Q: The target is streptothricin hydrolase: MPPTTALLVIDMQNTTVAMAHRAAETVAAIAGLSERARAAGVPVVTVRQRDADMVPGTEGWRVVPELAPREGEPVVDKTTPDSFLDTDLDAILTALGVTEVIVTGFATEICVDTTARQALSRGYDLVVVADGHTTSVRTAADADDLVPADRSIAQYNAVYRMIGWPGRRIRVRAAAEVDFGAPVGARDVRPA

The starting minibinder is: MPRDVEPMSEEELDRFYREFKAEFFRRIGNGERSAEAAATFARAGRRIRERDGEPPSLFAALA

Co-folded model of the target and the binder:
């Protein structure tokens, strides 16, 4: 049986995307993937961060126009890196019969990674969209403390390709290579 | 607009944050994207939350 899949679009909001490395390219990759998901009947779930810097209703909090959720699509609001913690996400995915999540969004090392690992722990298979997540451009103030954004993105993609998770499947795919309805394993890179 | 929030007094920081946020949100609502402006906004918000004993935002961790 092919997996029942949902696409998660995490924290692609005006404020977060303003600081994103390769913002235009990442937004375009996610937008194209979202349209293909919709065309295939795959749910697109929008996750939004809120906090004191991104208050609901403000321009900074709004999802970027290119990735605005469509009418009837689930929307999840969160206050932590974990899209599942204290949210309806697990209940939403369960009600949809979802067994596999495809993760995209901002930021590679924080909300995307936290959500990806929580999805695995909660019983979902995982697809990481290699060009569908990003992190902040590093400024001069943080140059000594953070690796360059492109190196962080590459490192996280490499770890997802290598990591073993008994009872789960993890795949890393470019957005253009995600195939809705493809048999599990046909395009996987599986850790030894 | 000031680029570095670190030397500001508490009153200067509050005024800066309020004014910078209003202009920043106006510009991003018009489609502008500036990593430097976003980082400045995040650092100012971080300082206010630290002063007020509040938890850091996820956004501030990347600025």
């Amino acid at each position: 049986m092919p997996p029942t899949t949902a696409l998660l679009v995490i924290d692609m909001q005006n404020t977060t995307v303003a600081m994103a490395h390769r913002a235009a390219e990442t937004v375009a990759a996610i937008a194209g993937l979202s349209e293909r998901a919709r065309a295939a009947g795959v749910p697109v779930v929008t996750v939004r961060q809120r906090d004191a810097d991104m208050v609901p209703g403000t321009e900074g909090w709004r999802v970027v126009p290119e990735l605005a959720p469509r009418e009837g699509e689930p929307v999840v609001d969160k206050t932590t890196p974990d899209s599942f913690l204290d949210t309806d996400l697990d209940a939403i995915l369960t009600a949809l019969g979802v067994t596999e999540v495809i993760v995209t969004g901002f930021a590679t090392e924080i909300c995307v990674d936290t959500t990806a690992r929580q999805a695995l722990s909660r019983g979902y298979d995982l697809v990481v969209v290699a060009d569908g997540h990003t992190t902040s451009v590093r400024t001069a103030a943080d140059a000594d403390d953070l690796v360059p954004a492109d190196r962080s993105i590459a490192q996280y993609n490499a770890v997802y390709r290598m990591i073993g998770w008994p009872g789960r499947r993890i795949r890393v795919r470019a957005a253009a290579e995600v195939d809705f309805g493809a048999p599990v394993g046909a395009r996987d890179v599986r850790p030894a | 607009m000031p680029r570095d929030v670190e030397p500001m007094s508490e009153e200067e920081l509050d005024r800066f944050y309020r004014e910078f946020k209003a202009e920043f949100f106006r510009r991003i609502g018009n489609g502008e994207r500036s990593a430097e402006a976003a980082a400045t906004f995040a650092r100012a918000g971080r300082r206010i939350r630290e002063r007020d004993g509040e938890p850091p935002s996820l956004f501030a961790a990347l600025a």

A: All structures and effects on binding here are computed predictions, not measurements.

Q: What does S34V do, in the binder's loop before helix 2?

A: It is predicted to weaken binding greatly. Ser34 only grazes the target's Ala18, and the valine design cannot be placed reliably, so the contacts leave the loss unexplained.

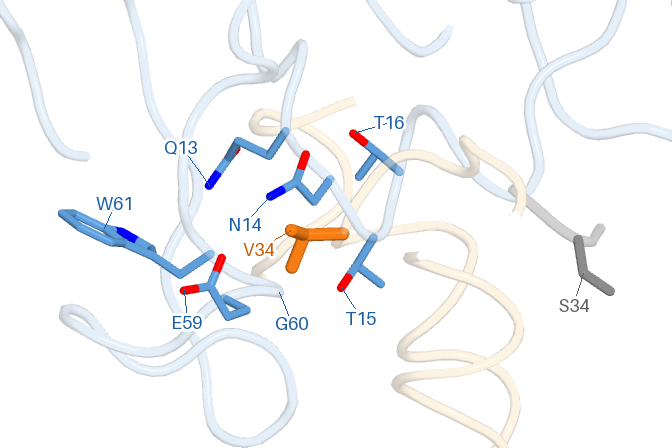
S34V overlaid on the parent's pose, with the old side chain gray, the new orange, and target residues including Asn14 and Thr15 blue. Throughout, dashed lines are the polar contacts of just the one model drawn; the discussion ignores those that don't recur across predictions.

Q: And A35I, in helix 2?

A: The calculation disfavors it. Ala35 lies against the target's Met19 and Val137 and shares a backbone hydrogen bond with its Ala18. Isoleucine gives no dependable pose; such a close approach may leave little room for branching.

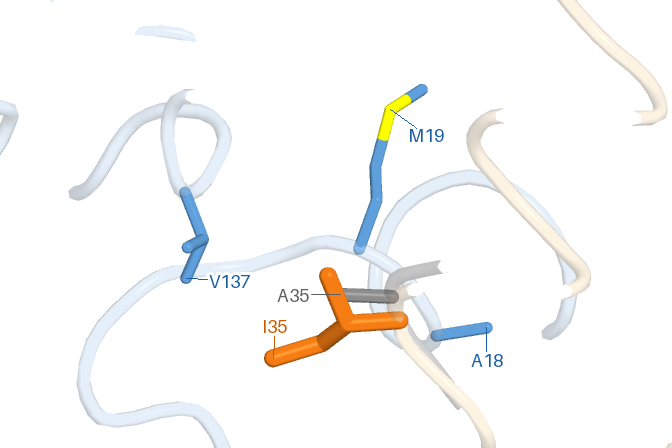
A35I with target Ala18, Met19 and Val137.

Q: What about F59D, in helix 3?

A: The predicted effect is strongly negative. Phe59 rests against the target's Thr15, Thr16 and Met19, whereas aspartate leaves the binder's placement uncertain. Burying a charge in place of a nonpolar ring is probably costly.

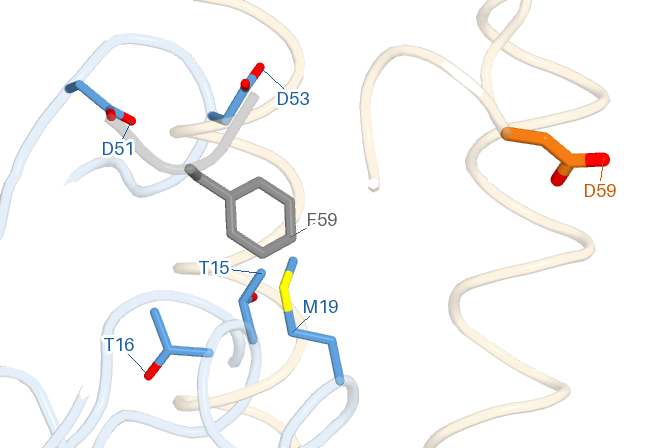
F59D overlaid on the parent's pose, near target Thr15, Thr16 and Met19.

Q: How does A39K, in helix 2, fare?

A: It is predicted to strengthen binding greatly, and this design becomes the parent. Ala39 scarcely reaches the target's Thr139. Lys39 forms a salt bridge with target Asp142 and a hydrogen bond to the backbone of target Val137, so both its length and its charge seem useful.

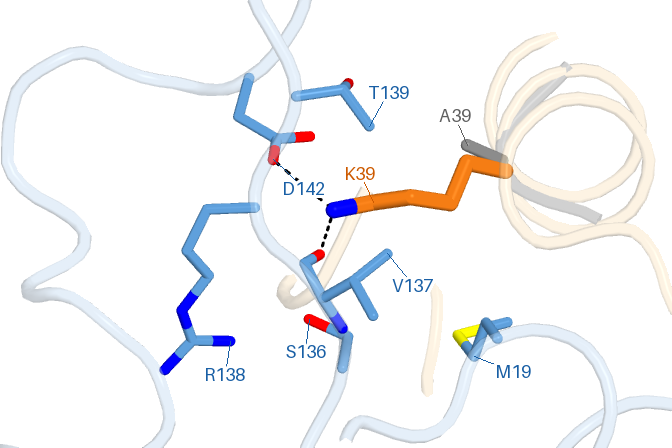
A39K with target Val137, Thr139 and Asp142.

Q: And A42L, a turn further along?

A: The calculation favors it, so it joins A39K in the parent. Ala42 only brushes the target's Met19, while leucine settles against target Thr15, Met19 and Asp53, probably filling spare space. Nearby, the binder's Lys39 gains contact with target Met19, and its Ala38 loses target Ala18.

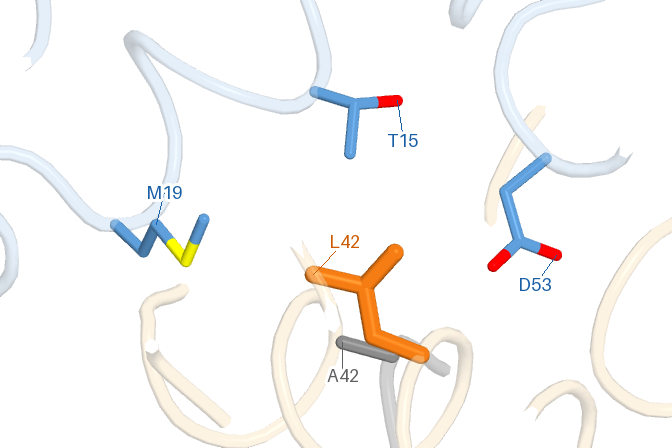
A42L with target Thr15, Met19 and Asp53.

Q: What does S57V do, in the loop before helix 3?

A: It is predicted to diminish binding sharply. Ser57 hydrogen-bonds to the target's Asp53. The valine design has no reliable pose, plausibly because a carboxylate needs the hydroxyl partner that valine lacks.

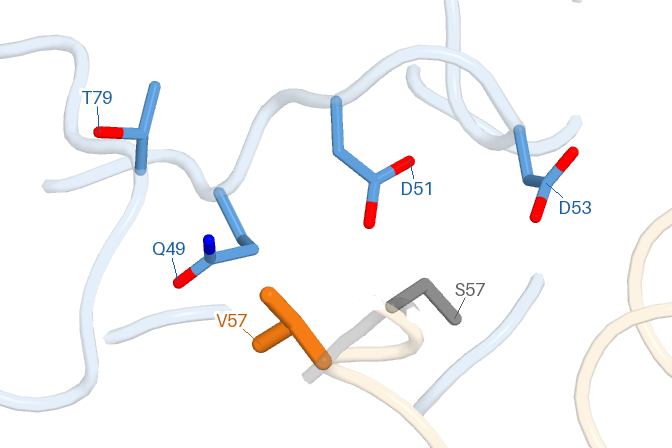
S57V with target Asp51 and Asp53.

Q: What about R49G, in helix 2?

A: This is predicted to be very damaging. Arg49 lies against the target's Ala52 and forms a salt bridge with its Asp53, while glycine holds no lasting contact and may also loosen the helix. The binder's Phe25 and Phe41 lose contacts too.

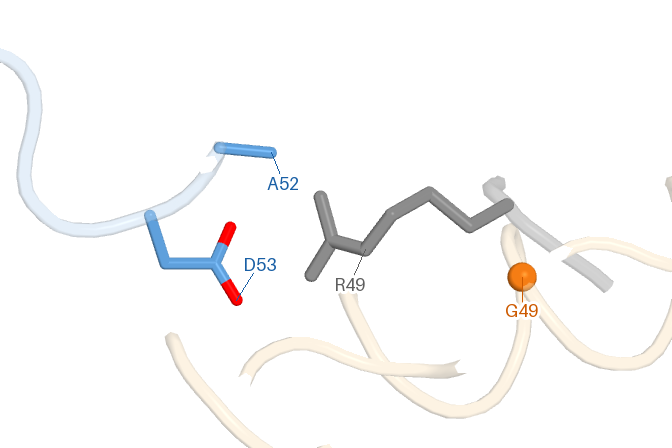
R49G with target Ala52 and Asp53.

Q: And I28H, in helix 1?

A: The calculation strongly disfavors it. Ile28 fits against the target's Asn14 and Glu59. Histidine adds a hydrogen bond to that asparagine's backbone but loses the glutamate, suggesting that the bond cannot make up for a poorer fit.

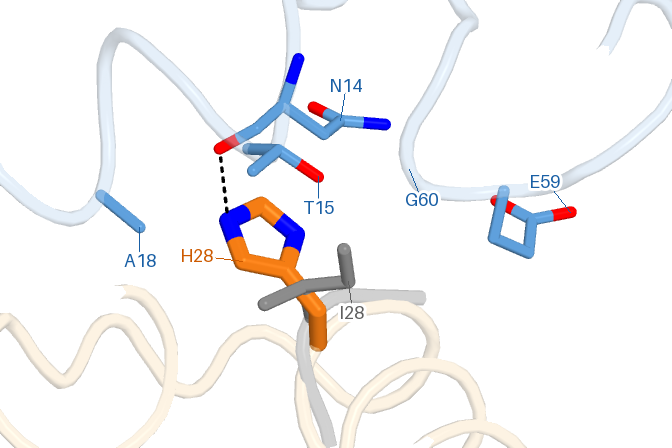
I28H with target Asn14 and Glu59.

Q: How does F25E, also in helix 1, compare?

A: It is predicted to be tolerated, with binding about unchanged, and the parent keeps Phe25. The ring covers the target's Thr58, Glu59 and Gly60. Glutamate still touches the first two and hydrogen-bonds to the backbone of the last two, which may offset the missing ring.

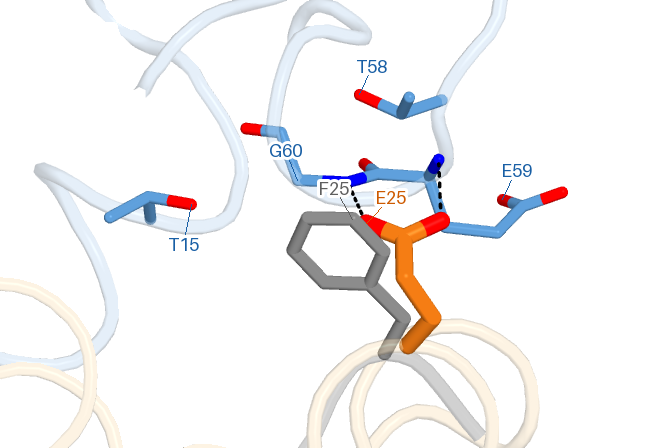
F25E with target Thr58, Glu59 and Gly60.

Q: What of Y17R, earlier in that helix?

A: The predicted effect is negative. Tyr17's hydrogen bond to the target's Asp53 becomes a salt bridge. That aspartate already pairs with the binder's Arg49, so another flexible, positive side chain may offer less than the rigid tyrosine does.

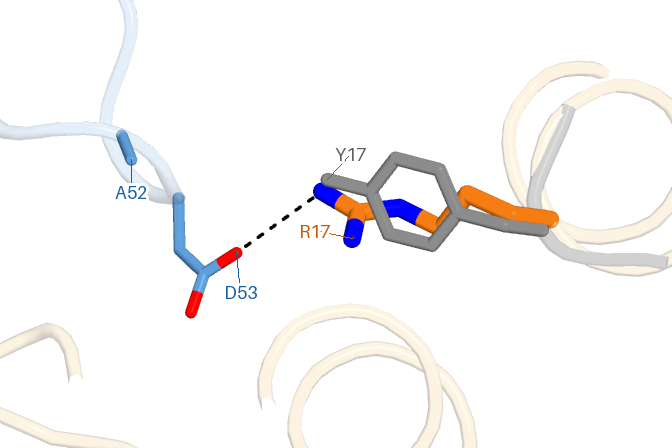
Y17R with target Ala52 and Asp53.

Q: And F41R, in helix 2?

A: Binding is predicted to weaken severely. Phe41 leans on the target's Thr15 and Asp53, and arginine yields no trustworthy pose. Despite the acid nearby, this spot appears to suit a flat, nonpolar group.

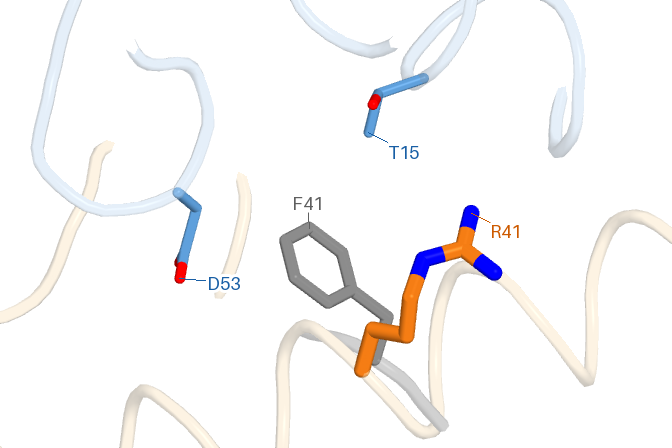
F41R with target Thr15 and Asp53.

Q: What happens with F25V, in helix 1?

A: It is predicted to diminish binding. Of the target's Thr58, Glu59 and Gly60, valine only skims Glu59, and the binder's Phe41 and Leu42 lose target Thr15. Since glutamate is tolerated here, reach probably matters more than aromatic character.

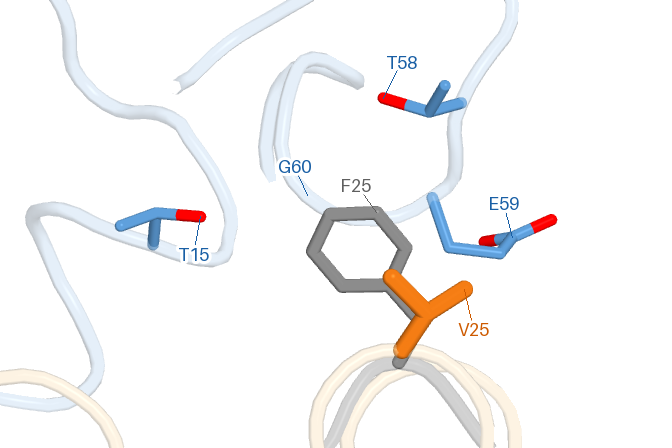
F25V with target Thr15, Thr58, Glu59 and Gly60.

Q: How about R33I, in the loop after helix 1?

A: It is heavily disfavored by the calculation. Arg33 runs along the target's Val17 and Ala18 and forms a salt bridge with its Glu66. Isoleucine keeps only a faint touch on that alanine, which also loses its backbone hydrogen bond to the binder's Ala35. The arginine likely anchors this loop.

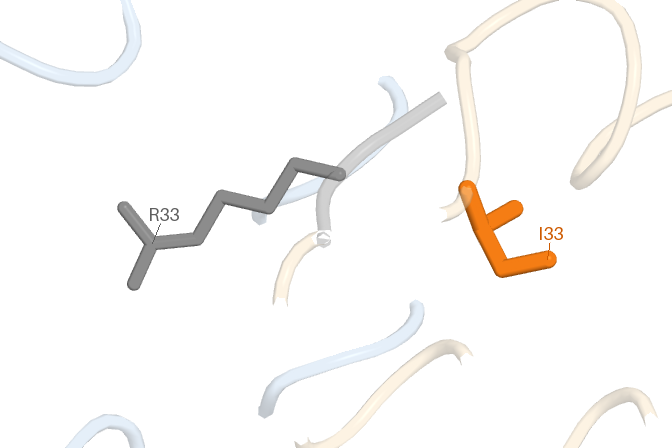
R33I, with the parent binder overlaid on the new pose.

Q: And F24I, in helix 1?

A: The predicted effect is large and negative. Phe24 meets the target's Thr15, but isoleucine makes no consistent contact. The salt bridge between binder Arg43 and target Asp142 also disappears, as do contacts from binder Ala38 and Phe41, so the ring may help seat helix 2.

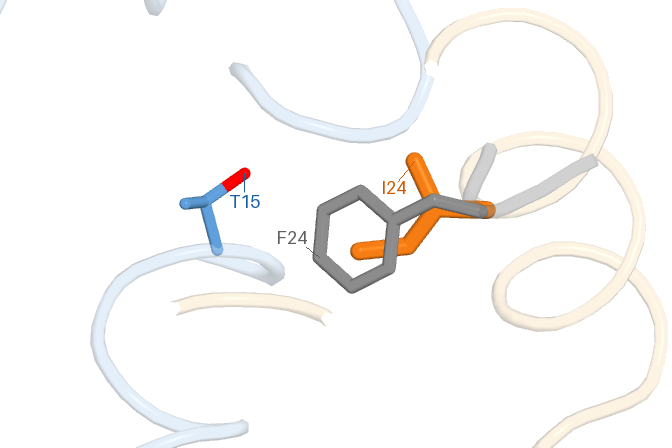
F24I with target Thr15.

Q: What does F59Q do, in helix 3?

A: It is predicted to be highly damaging. In the current parent, Phe59 nestles among the target's Asp11, Thr16, Gln49, Phe106 and Cys111; with glutamine, no clear pose emerges. Neutral glutamine and charged aspartate both fare badly, which points to loss of the large nonpolar ring.

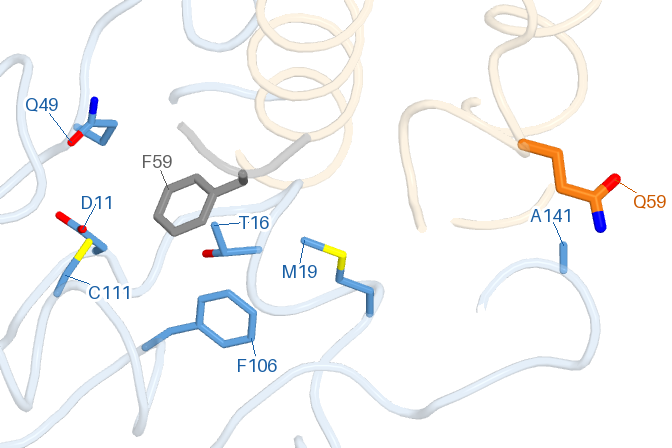
F59Q overlaid on the parent's pose, near target Asp11, Thr16, Gln49, Phe106 and Cys111.

Q: And I28Y, in helix 1?

A: This is predicted to weaken binding greatly. Tyrosine keeps isoleucine's contacts with the target's Asn14 and Glu59, adds its Ala18 and hydrogen-bonds to the asparagine's backbone, but binder Phe24 loses target Thr15. As with histidine, a ring may disturb the surrounding fit, though the contacts alone hardly explain so large a loss.

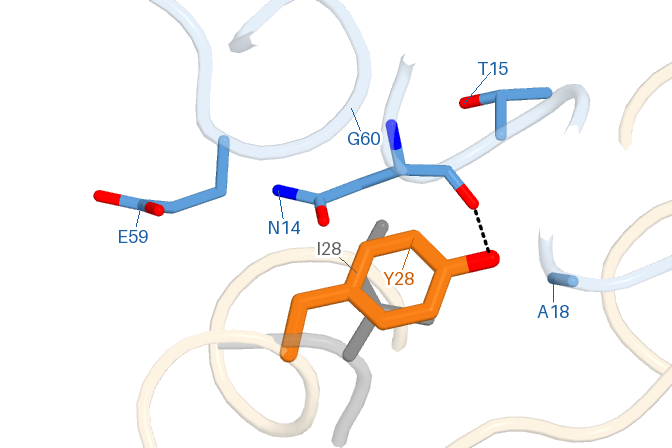
I28Y with target Asn14, Thr15, Ala18 and Glu59.

Q: Which design is best overall?

A: A39K+A42L, which is predicted to bind far more strongly than the start: MPRDVEPMSEEELDRFYREFKAEFFRRIGNGERSAEAAKTFLRAGRRIRERDGEPPSLFAALA

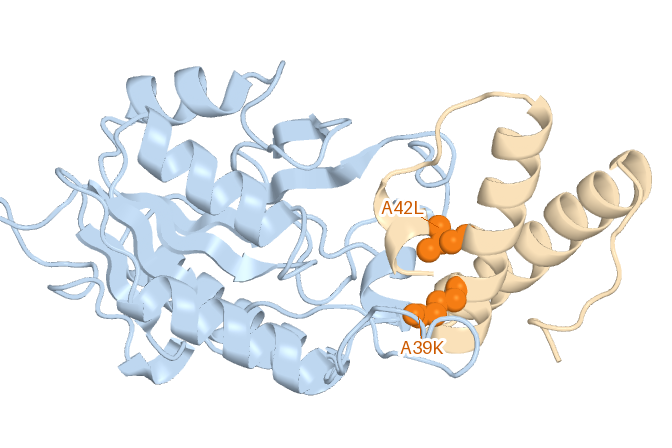
The whole complex, with the target pale blue, the binder pale orange and the A39K+A42L side chains as orange spheres.

Q: What does this target want from a binder?

A: The predictions favor nonpolar cover around the target's Thr15 and Met19, supplied by the binder's Phe24, Phe41 and Leu42, with its Phe59 reaching target Phe106 and Cys111. They also favor specific partners for the target's acids: binder Lys39 for Asp142, binder Arg33 for Glu66, and binder Arg49, Tyr17 and Ser57 for Asp53.

Elsewhere on the binder, they prefer isoleucine at 28, serine at 34 and alanine at 35, while 25 accepts phenylalanine or glutamate, both long enough to reach the target. They argue against polar replacements for Phe41 or Phe59, histidine or tyrosine at 28, arginine at 17, beta-branched side chains at 24, 25, 34, 35 or 57, and giving up the salt bridges at 33 and 49.